Researcher: The target is a CPBP family intramembrane glutamic endopeptidase from Symbiobacterium terraclitae: MDLFLQNGFSEEFLFRGALQTRLSQLLGDGWGLVLASLVFGIVHLGLNTKSLGGDYLAGLAASVVFQATSGLLFGLTFMRTRSLIAPTEVHIVRNMMF

The starting design is a 90-residue minibinder: DDIIDKIIDKLEDIVEKPAKSLQKIKASDSKAEVKKILIESLEDIAEVKEDNIEELEADPDESDDEKAARFALKVFLKLAEAALKAVKAN

In silico complex, binder last:
């Protein structure tokens, strides 16, 4: 439970507060959204591949479905609200589904 | 913008569907069924993102936030299609 809640806030602080924000300043909001979402997916690729018995392509698909898509959701919510509150709430709810 | 809120709502639905299916699979302990659910989810992602891109392209007064969302959706459409091809080929 503690890692579950800490993970949601810590990840949004990192991916939206730091990464998406800085990439948007450098490259525009479009690339900020894309790159923050992709990095979120990429950092979970190893775990997803391991969970699927070493099937790298299934792991990639899982990273797209569960992390990159969720990253886009969180990033749009962050861009829309200009705050870490809303994307953190959505992220914690999403984590509770797993 | 109403279109961005609509996209946010659709993405919430897309994430919920495979999460529910995965809970059933954890009970059955089937890795082959997880792959099938992932393929179905990638197909759903590609269809929804394509529909929302068309809606944004039809809007002549697209805001800066909407332009960013359209760009990101185009990239995720291509990503979903590439992942789908790769998973089906292997």
């Amino acid at each position: 439970m503690d890692l579950f809640l800490q993970n949601g806030f810590s990840e949004e602080f990192l991916f939206r507060g730091a990464l998406q924000t800085r990439l948007s300043q450098l490259l525009g909001d479009g690339w900020g959204l894309v790159l923050a979402s992709l990095v979120f997916g990429i950092v979970h690729l190893g775990l997803n591949t391991k969970s699927l018995g070493g099937d790298y392509l299934a792991g990639l698909a899982a990273s797209v479905v569960f992390q990159a898509t969720s990253g886009l959701l969180f990033g749009l919510t962050f861009m829309r609200t200009r705050s870490l509150i809303a994307p953190t709430e959505v992220h914690i709810v999403r984590n509770m589904m797993f | 913008d109403d279109i961005i809120d609509k996209i946010i709502d659709k993405l919430e639905d897309i994430v919920e569907k495979p999460a529910k299916s995965l809970q059933k699979i954890k009970a059955s302990d089937s890795k082959a069924e997880v792959k099938k659910i992932l393929i179905e989810s990638l197909e759903d992602i590609a269809e929804v993102k394509e529909d929302n891109i068309e809606e944004l392209e039809a809007d002549p007064d697209e805001s800066d936030d909407e332009k960013a969302a359209r760009f990101a959706l185009k990239v995720f459409l291509k990503l979903a299609e590439a992942a789908l091809k790769a998973v089906k080929a292997n």

How does it sit?

Modeller: Every structure and outcome here is a computed prediction, with nothing measured in a lab. Three binder helices cover a largely hydrophobic surface. The first lies along the target's Leu73, Phe66 and Met97, the second against its Ala61 and Val65, and the third across its Trp31, Val34 and Leu72. The binder's Asp5 and Asp65 form salt bridges with target Arg80 and Arg82, respectively. This design is our initial running best.

Researcher: Assume Leu38→Ala is introduced in helix 2. Is binding predicted to drop?

Modeller: Yes, it's predicted to drop. Leucine rests against target Ala61, Ala62 and Val65, whereas alanine only grazes Ala61 and Val65. A methyl group is probably too short to cover this nonpolar patch.

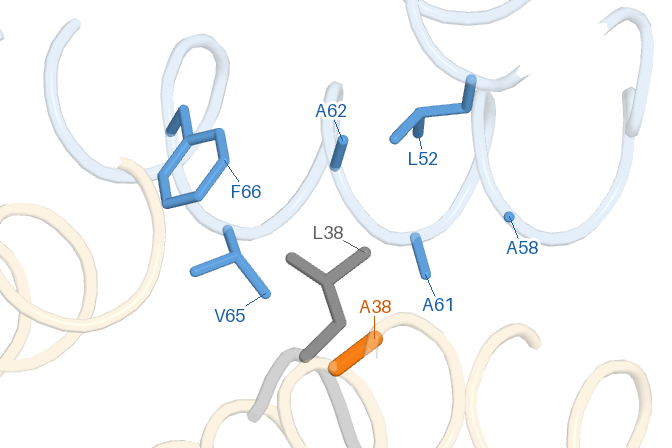
Leu38→Ala near target Ala61, Ala62 and Val65, with the old side chain gray, the new one orange and target residues blue. In every panel, a dashed line is a polar contact in that particular model; a bond that most other predictions lack is treated as absent in the text.

Researcher: Rate Glu16→Ala in helix 1: helps, hurts, or neutral?

Modeller: Neutral, as modelled. Alanine touches target Met97 just as glutamate does, so the acidic group seems to add little. A tie leaves the running best unchanged.

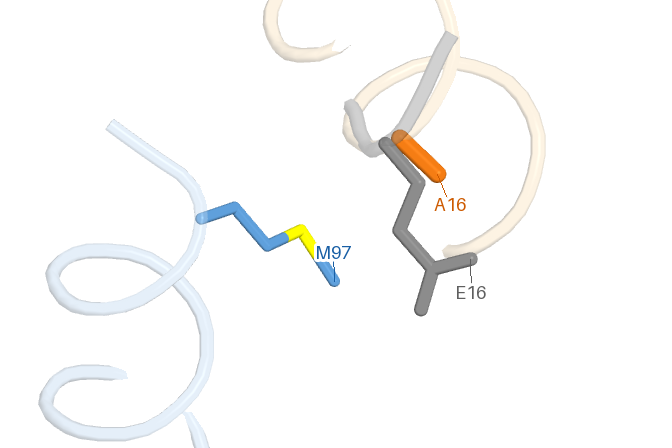
Glu16→Ala beside target Met97.

Researcher: How's binding affected by Ala19→Pro, also in helix 1?

Modeller: Negatively, in the prediction. Alanine meets target Met97 and Phe98, but proline keeps only Phe98, and binder Ile8 loses target Leu73. Proline lacks the backbone hydrogen bond donor a helix uses, so it may distort this stretch.

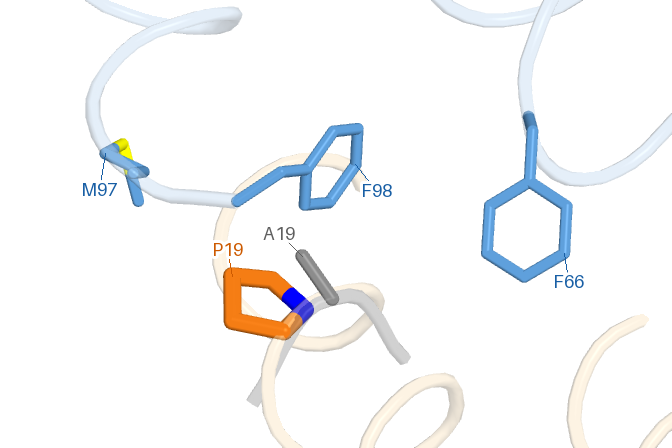
Ala19→Pro with target Phe66, Met97 and Phe98.

Researcher: Suppose Glu16→Arg goes in. Is binding expected to fall?

Modeller: No, it's expected to stay level. Arginine also lies against target Met97. Negative, neutral and positive side chains fare alike, suggesting that charge matters little here.

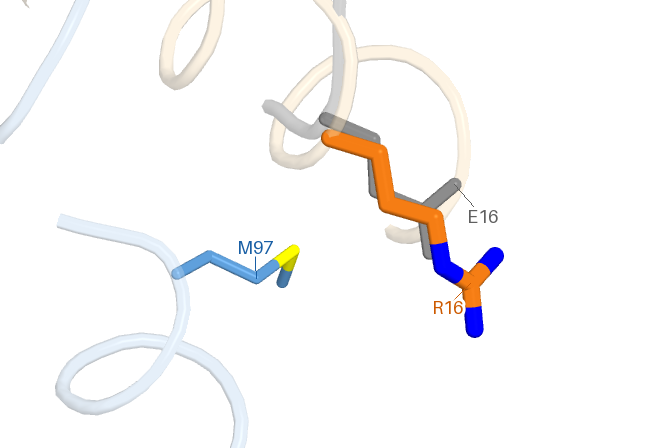
Glu16→Arg beside target Met97.

Researcher: Does Leu11→Tyr in helix 1 help, hurt, or do neither?

Modeller: It hurts predicted binding. Leucine nestles against target Leu72 and Leu73, while tyrosine trades Leu73 for Leu76. Binder Ile8 also loses target Leu73. The larger, polar-tipped ring may fit poorly among these leucines.

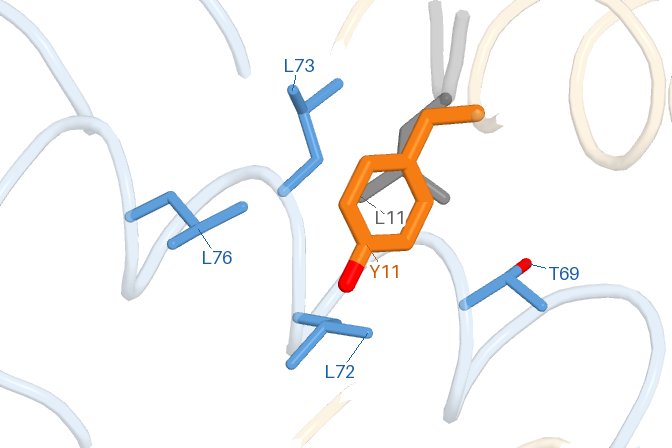
Leu11→Tyr among target Leu72, Leu73 and Leu76.

Researcher: What does Ala72→Val in helix 3 do to binding?

Modeller: It's predicted to weaken it greatly. Alanine touches target Leu33, and valine adds Gly30, Val34 and Leu72. Those extra contacts don't explain the loss on their own. Valine's branch may crowd a tight space, and it is less suited to helices than alanine.

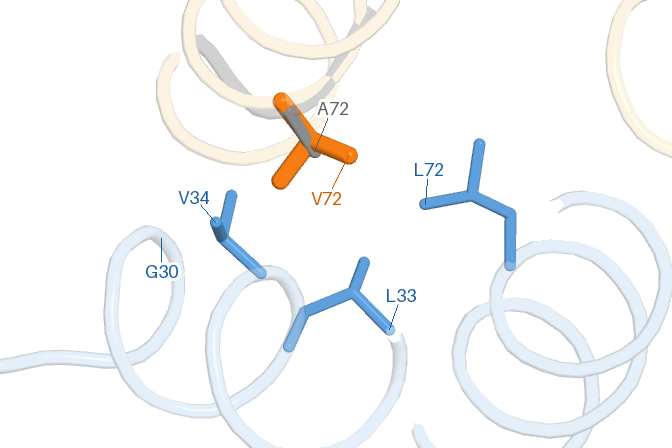
Ala72→Val with target Gly30, Leu33, Val34 and Leu72.

Researcher: Assume Ala68→Glu, a turn earlier. Does predicted binding drop?

Modeller: No, it stays about level. Glutamate keeps alanine's contact with target Asp29 and hydrogen bonds to the backbone of Gly30. However, binder Asp65 loses target Met79, and binder Phe71 loses target Val34. Placing an acid beside Asp29 may also offset the new bond.

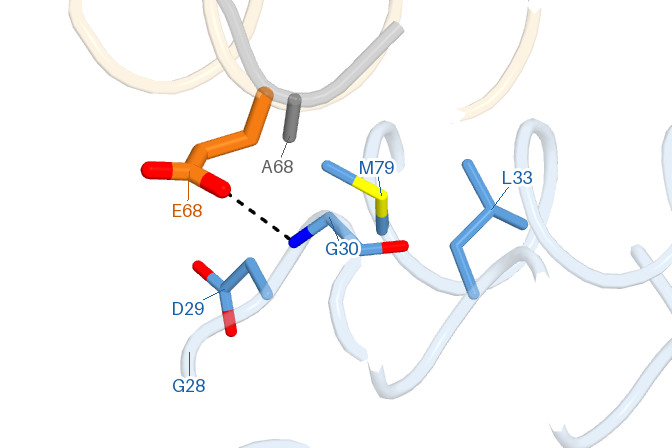
Ala68→Glu near target Asp29 and Gly30.

Researcher: Rate Leu11→Ser: helpful, harmful, or neutral?

Modeller: Harmful, by the prediction. Serine retains target Leu73 but not Leu72, and binder Leu42 comes away from target Ala61 and Val64. A small polar group is probably a poor substitute on this oily surface.

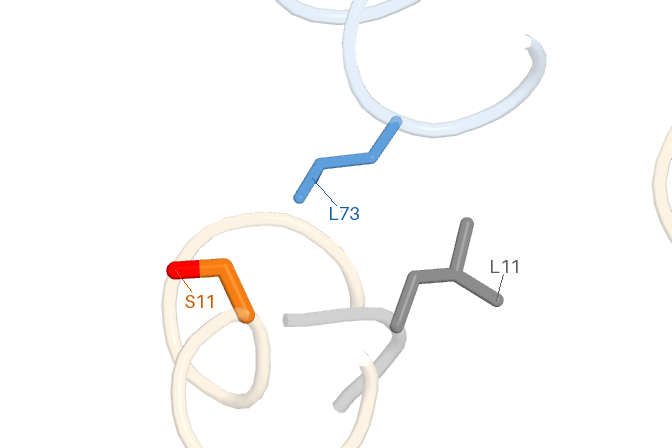
Leu11→Ser beside target Leu73, with the old binder laid onto the new pose.

Researcher: How's binding affected by Gln23→Ile in helix 1?

Modeller: Negatively, as computed. Glutamine hydrogen bonds to the backbone of target Met97. Isoleucine's side chain cannot, and its contact with target Phe98 apparently doesn't compensate.

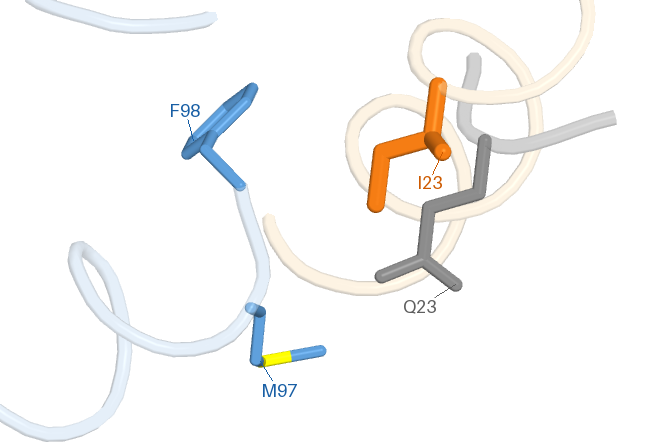
Gln23→Ile with target Met97 and Phe98.

Researcher: If Leu22→Glu is introduced next door, is binding predicted to drop?

Modeller: No, it's predicted to hold steady. Glutamate keeps leucine's contact with target Phe66 and adds contact with Phe98, a hydrogen bond to Gln67 and a salt bridge to Arg94. Binder Ile8 and Leu42 lose some hydrophobic contacts, though, and partly burying a charge may cancel the gains.

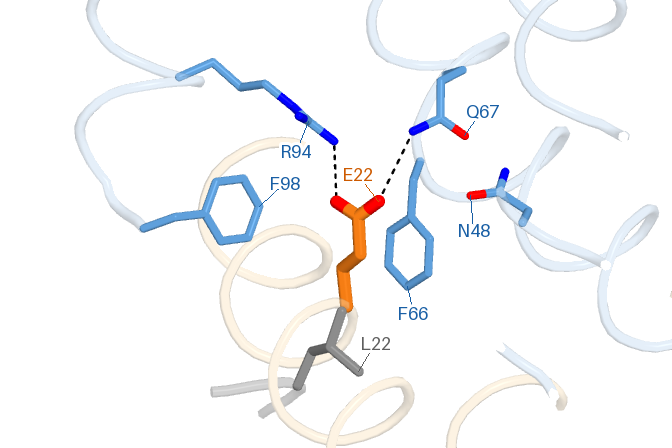
Leu22→Glu with target Phe66, Gln67, Arg94 and Phe98, the old binder overlaid on the new pose.

Researcher: And Gln23→Leu: helps, hurts, or neutral?

Modeller: Hurts, in the prediction. Like isoleucine, leucine exchanges the hydrogen bond to target Met97 for contact with Phe98. Both variants point to that bond being useful in this design.

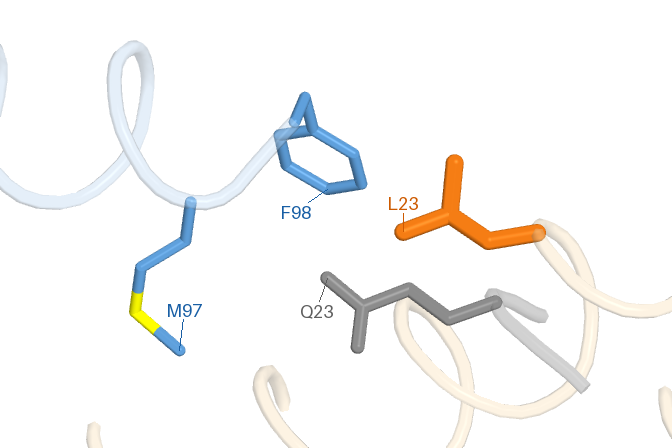
Gln23→Leu with target Met97 and Phe98.

Researcher: How does binding respond to Ala68→Ser?

Modeller: Positively, as modelled, and this variant becomes the running best. Serine touches target Asp29 as alanine does, while binder Phe71 loses target Val34, so the contacts don't explain the gain. A small hydroxyl-bearing side chain may suit this polar spot.

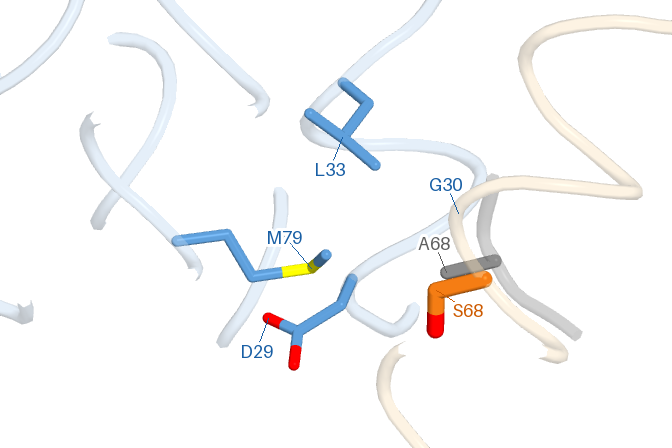
Ala68→Ser near target Asp29 and Gly30.

Researcher: With Ser68 carried forward, assume Leu11→Gln. Is binding predicted to drop?

Modeller: Yes, it's predicted to drop sharply. In the running best, leucine touches target Thr69, Leu72 and Leu73, but glutamine keeps only Leu73. Binder Ile8 and Glu12 lose contacts too. The polar amide probably unsettles the hydrophobic packing along helix 1.

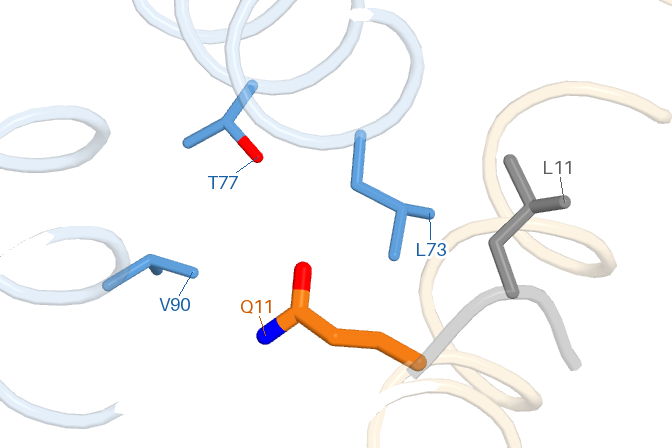
Leu11→Gln with target Leu73, Thr77 and Val90, the old binder overlaid on the new pose.

Researcher: How would you rate Ala80→Val in helix 3?

Modeller: Neutral for predicted binding. Either side chain only brushes target Val64, so the added bulk seems to find little to hold.

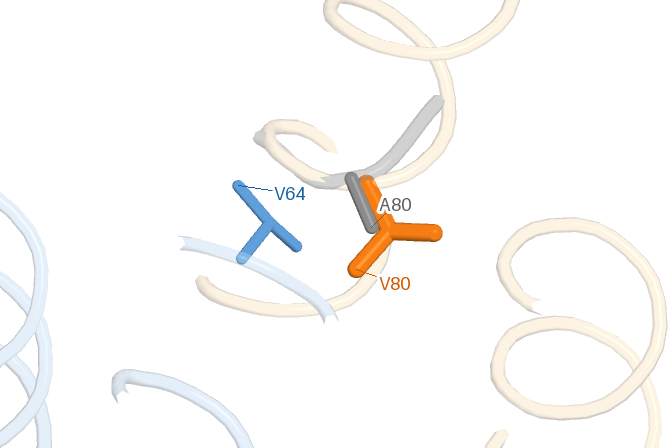
Ala80→Val near target Val64.

Researcher: How's binding affected by Asn90→Gln, at the binder's tail?

Modeller: It isn't, really, in the prediction. Both amides rest on target Leu57, and the extra length finds no new partner.

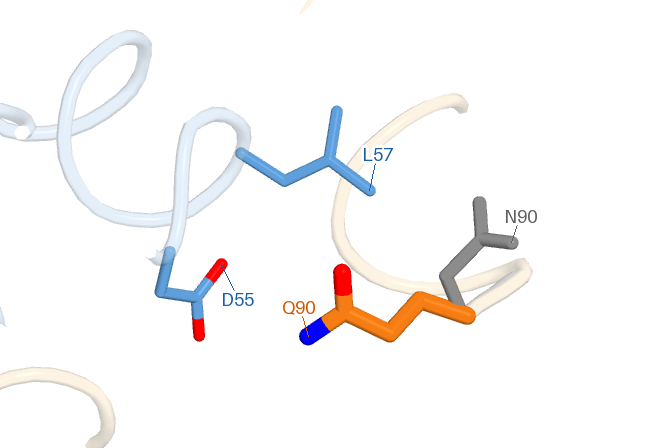
Asn90→Gln with target Asp55 and Leu57.

Researcher: Suppose Asp65→Trp goes into helix 3. Is binding expected to fall?

Modeller: Yes, it's expected to fall. Aspartate touches target Met79 and forms a salt bridge with Arg82, though it sits near the like charge of Asp29. Tryptophan lies against target Met79 and Arg80. Losing the salt bridge may outweigh both the new packing and the relief from repulsion.

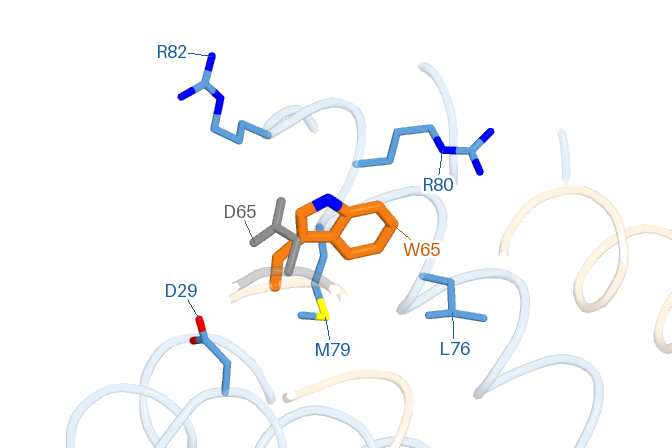
Asp65→Trp among target Asp29, Met79, Arg80 and Arg82.

Researcher: Rate Leu42→Lys in helix 2: helps, hurts, or neutral?

Modeller: Hurts badly, as computed. Leucine covers target Ala61 and Val64, whereas lysine makes no lasting contact, and binder Ile45 loses target Val65. This nonpolar patch likely offers a charge nothing to replace the water around it.

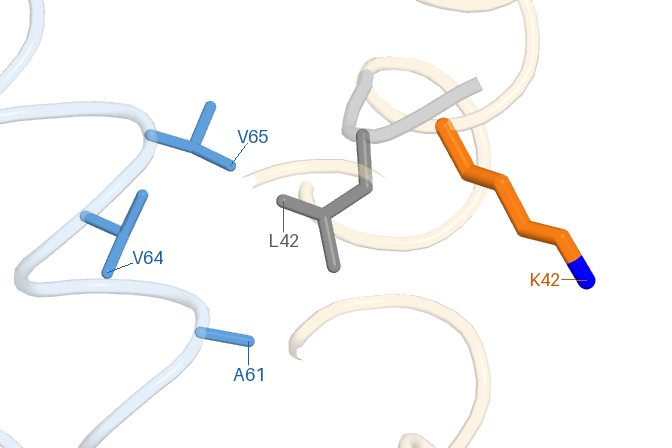
Leu42→Lys with target Ala61, Val64 and Val65.

Researcher: What does Asn90→Thr do to binding?

Modeller: Little, by the prediction. Threonine keeps asparagine's contact with target Leu57, again suggesting a tolerant chain end.

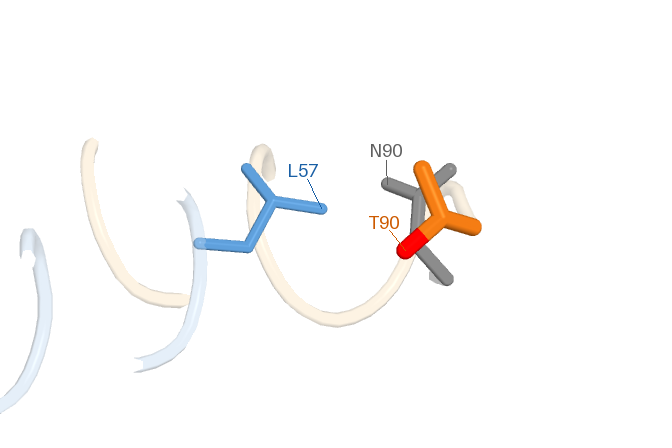
Asn90→Thr beside target Leu57.

Researcher: Assume Pro18→Leu is introduced in helix 1. Is binding predicted to drop?

Modeller: No, it's predicted to rise greatly, making this the running best. Leucine keeps proline's contacts with target Val65 and Phe66 and also reaches Thr69. Binder Ile4, Ile8 and Ala19 gain target Arg80, Thr77 and Met97, respectively, though binder Val15 loses target Thr69, and binder Lys31 and Val34 lose target Leu52. Leucine may both fill the site better and allow a more regular helix, effects this mutation cannot separate.

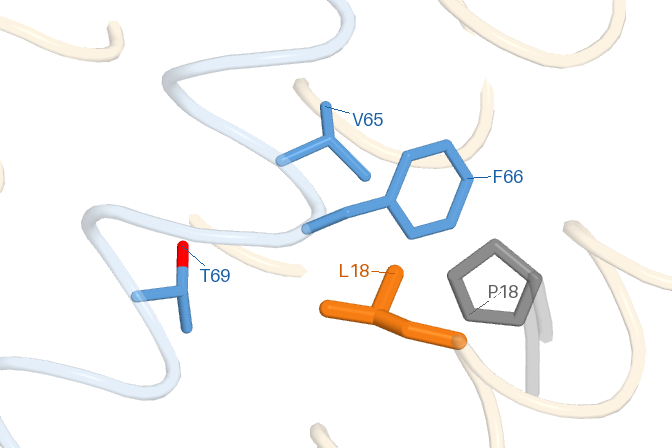
Pro18→Leu with target Val65, Phe66 and Thr69.

Researcher: Which design is best overall?

Modeller: The one carrying Pro18→Leu + Ala68→Ser. Its interface is confidently modelled, and it is predicted to bind far better than the start: DDIIDKIIDKLEDIVEKLAKSLQKIKASDSKAEVKKILIESLEDIAEVKEDNIEELEADPDESDDEKSARFALKVFLKLAEAALKAVKAN

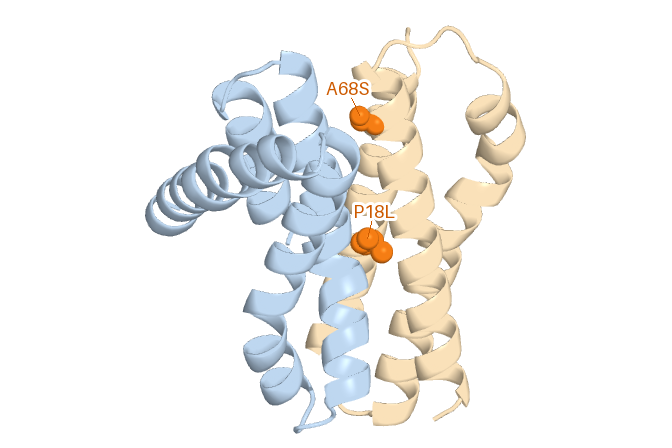
The final complex, with the target pale blue, the binder pale orange, and Pro18→Leu + Ala68→Ser as orange spheres.

Researcher: So what does this target want from a binder?

Modeller: The predictions favor aliphatic side chains along the target's hydrophobic stretch from Ala61 to Leu73, with leucine at binder positions 11, 18, 38 and 42. They favor small residues near target Asp29 and Leu33: serine at binder position 68 and alanine at 72. They also favor keeping binder Asp65, which pairs with target Arg82, and binder Gln23, although its starting hydrogen bond isn't seen in the final interface. Binder positions 16, 22, 80 and 90 tolerate the mutations tried.

In the binder, they argue against polar residues or tyrosine at 11, shortening 38, lysine at 42, valine at 72, tryptophan at 65, aliphatic replacements at 23, and proline at 18 or 19. Extra contacts alone don't ensure better predicted binding, which seems to depend on each side chain suiting the space and polarity of its site.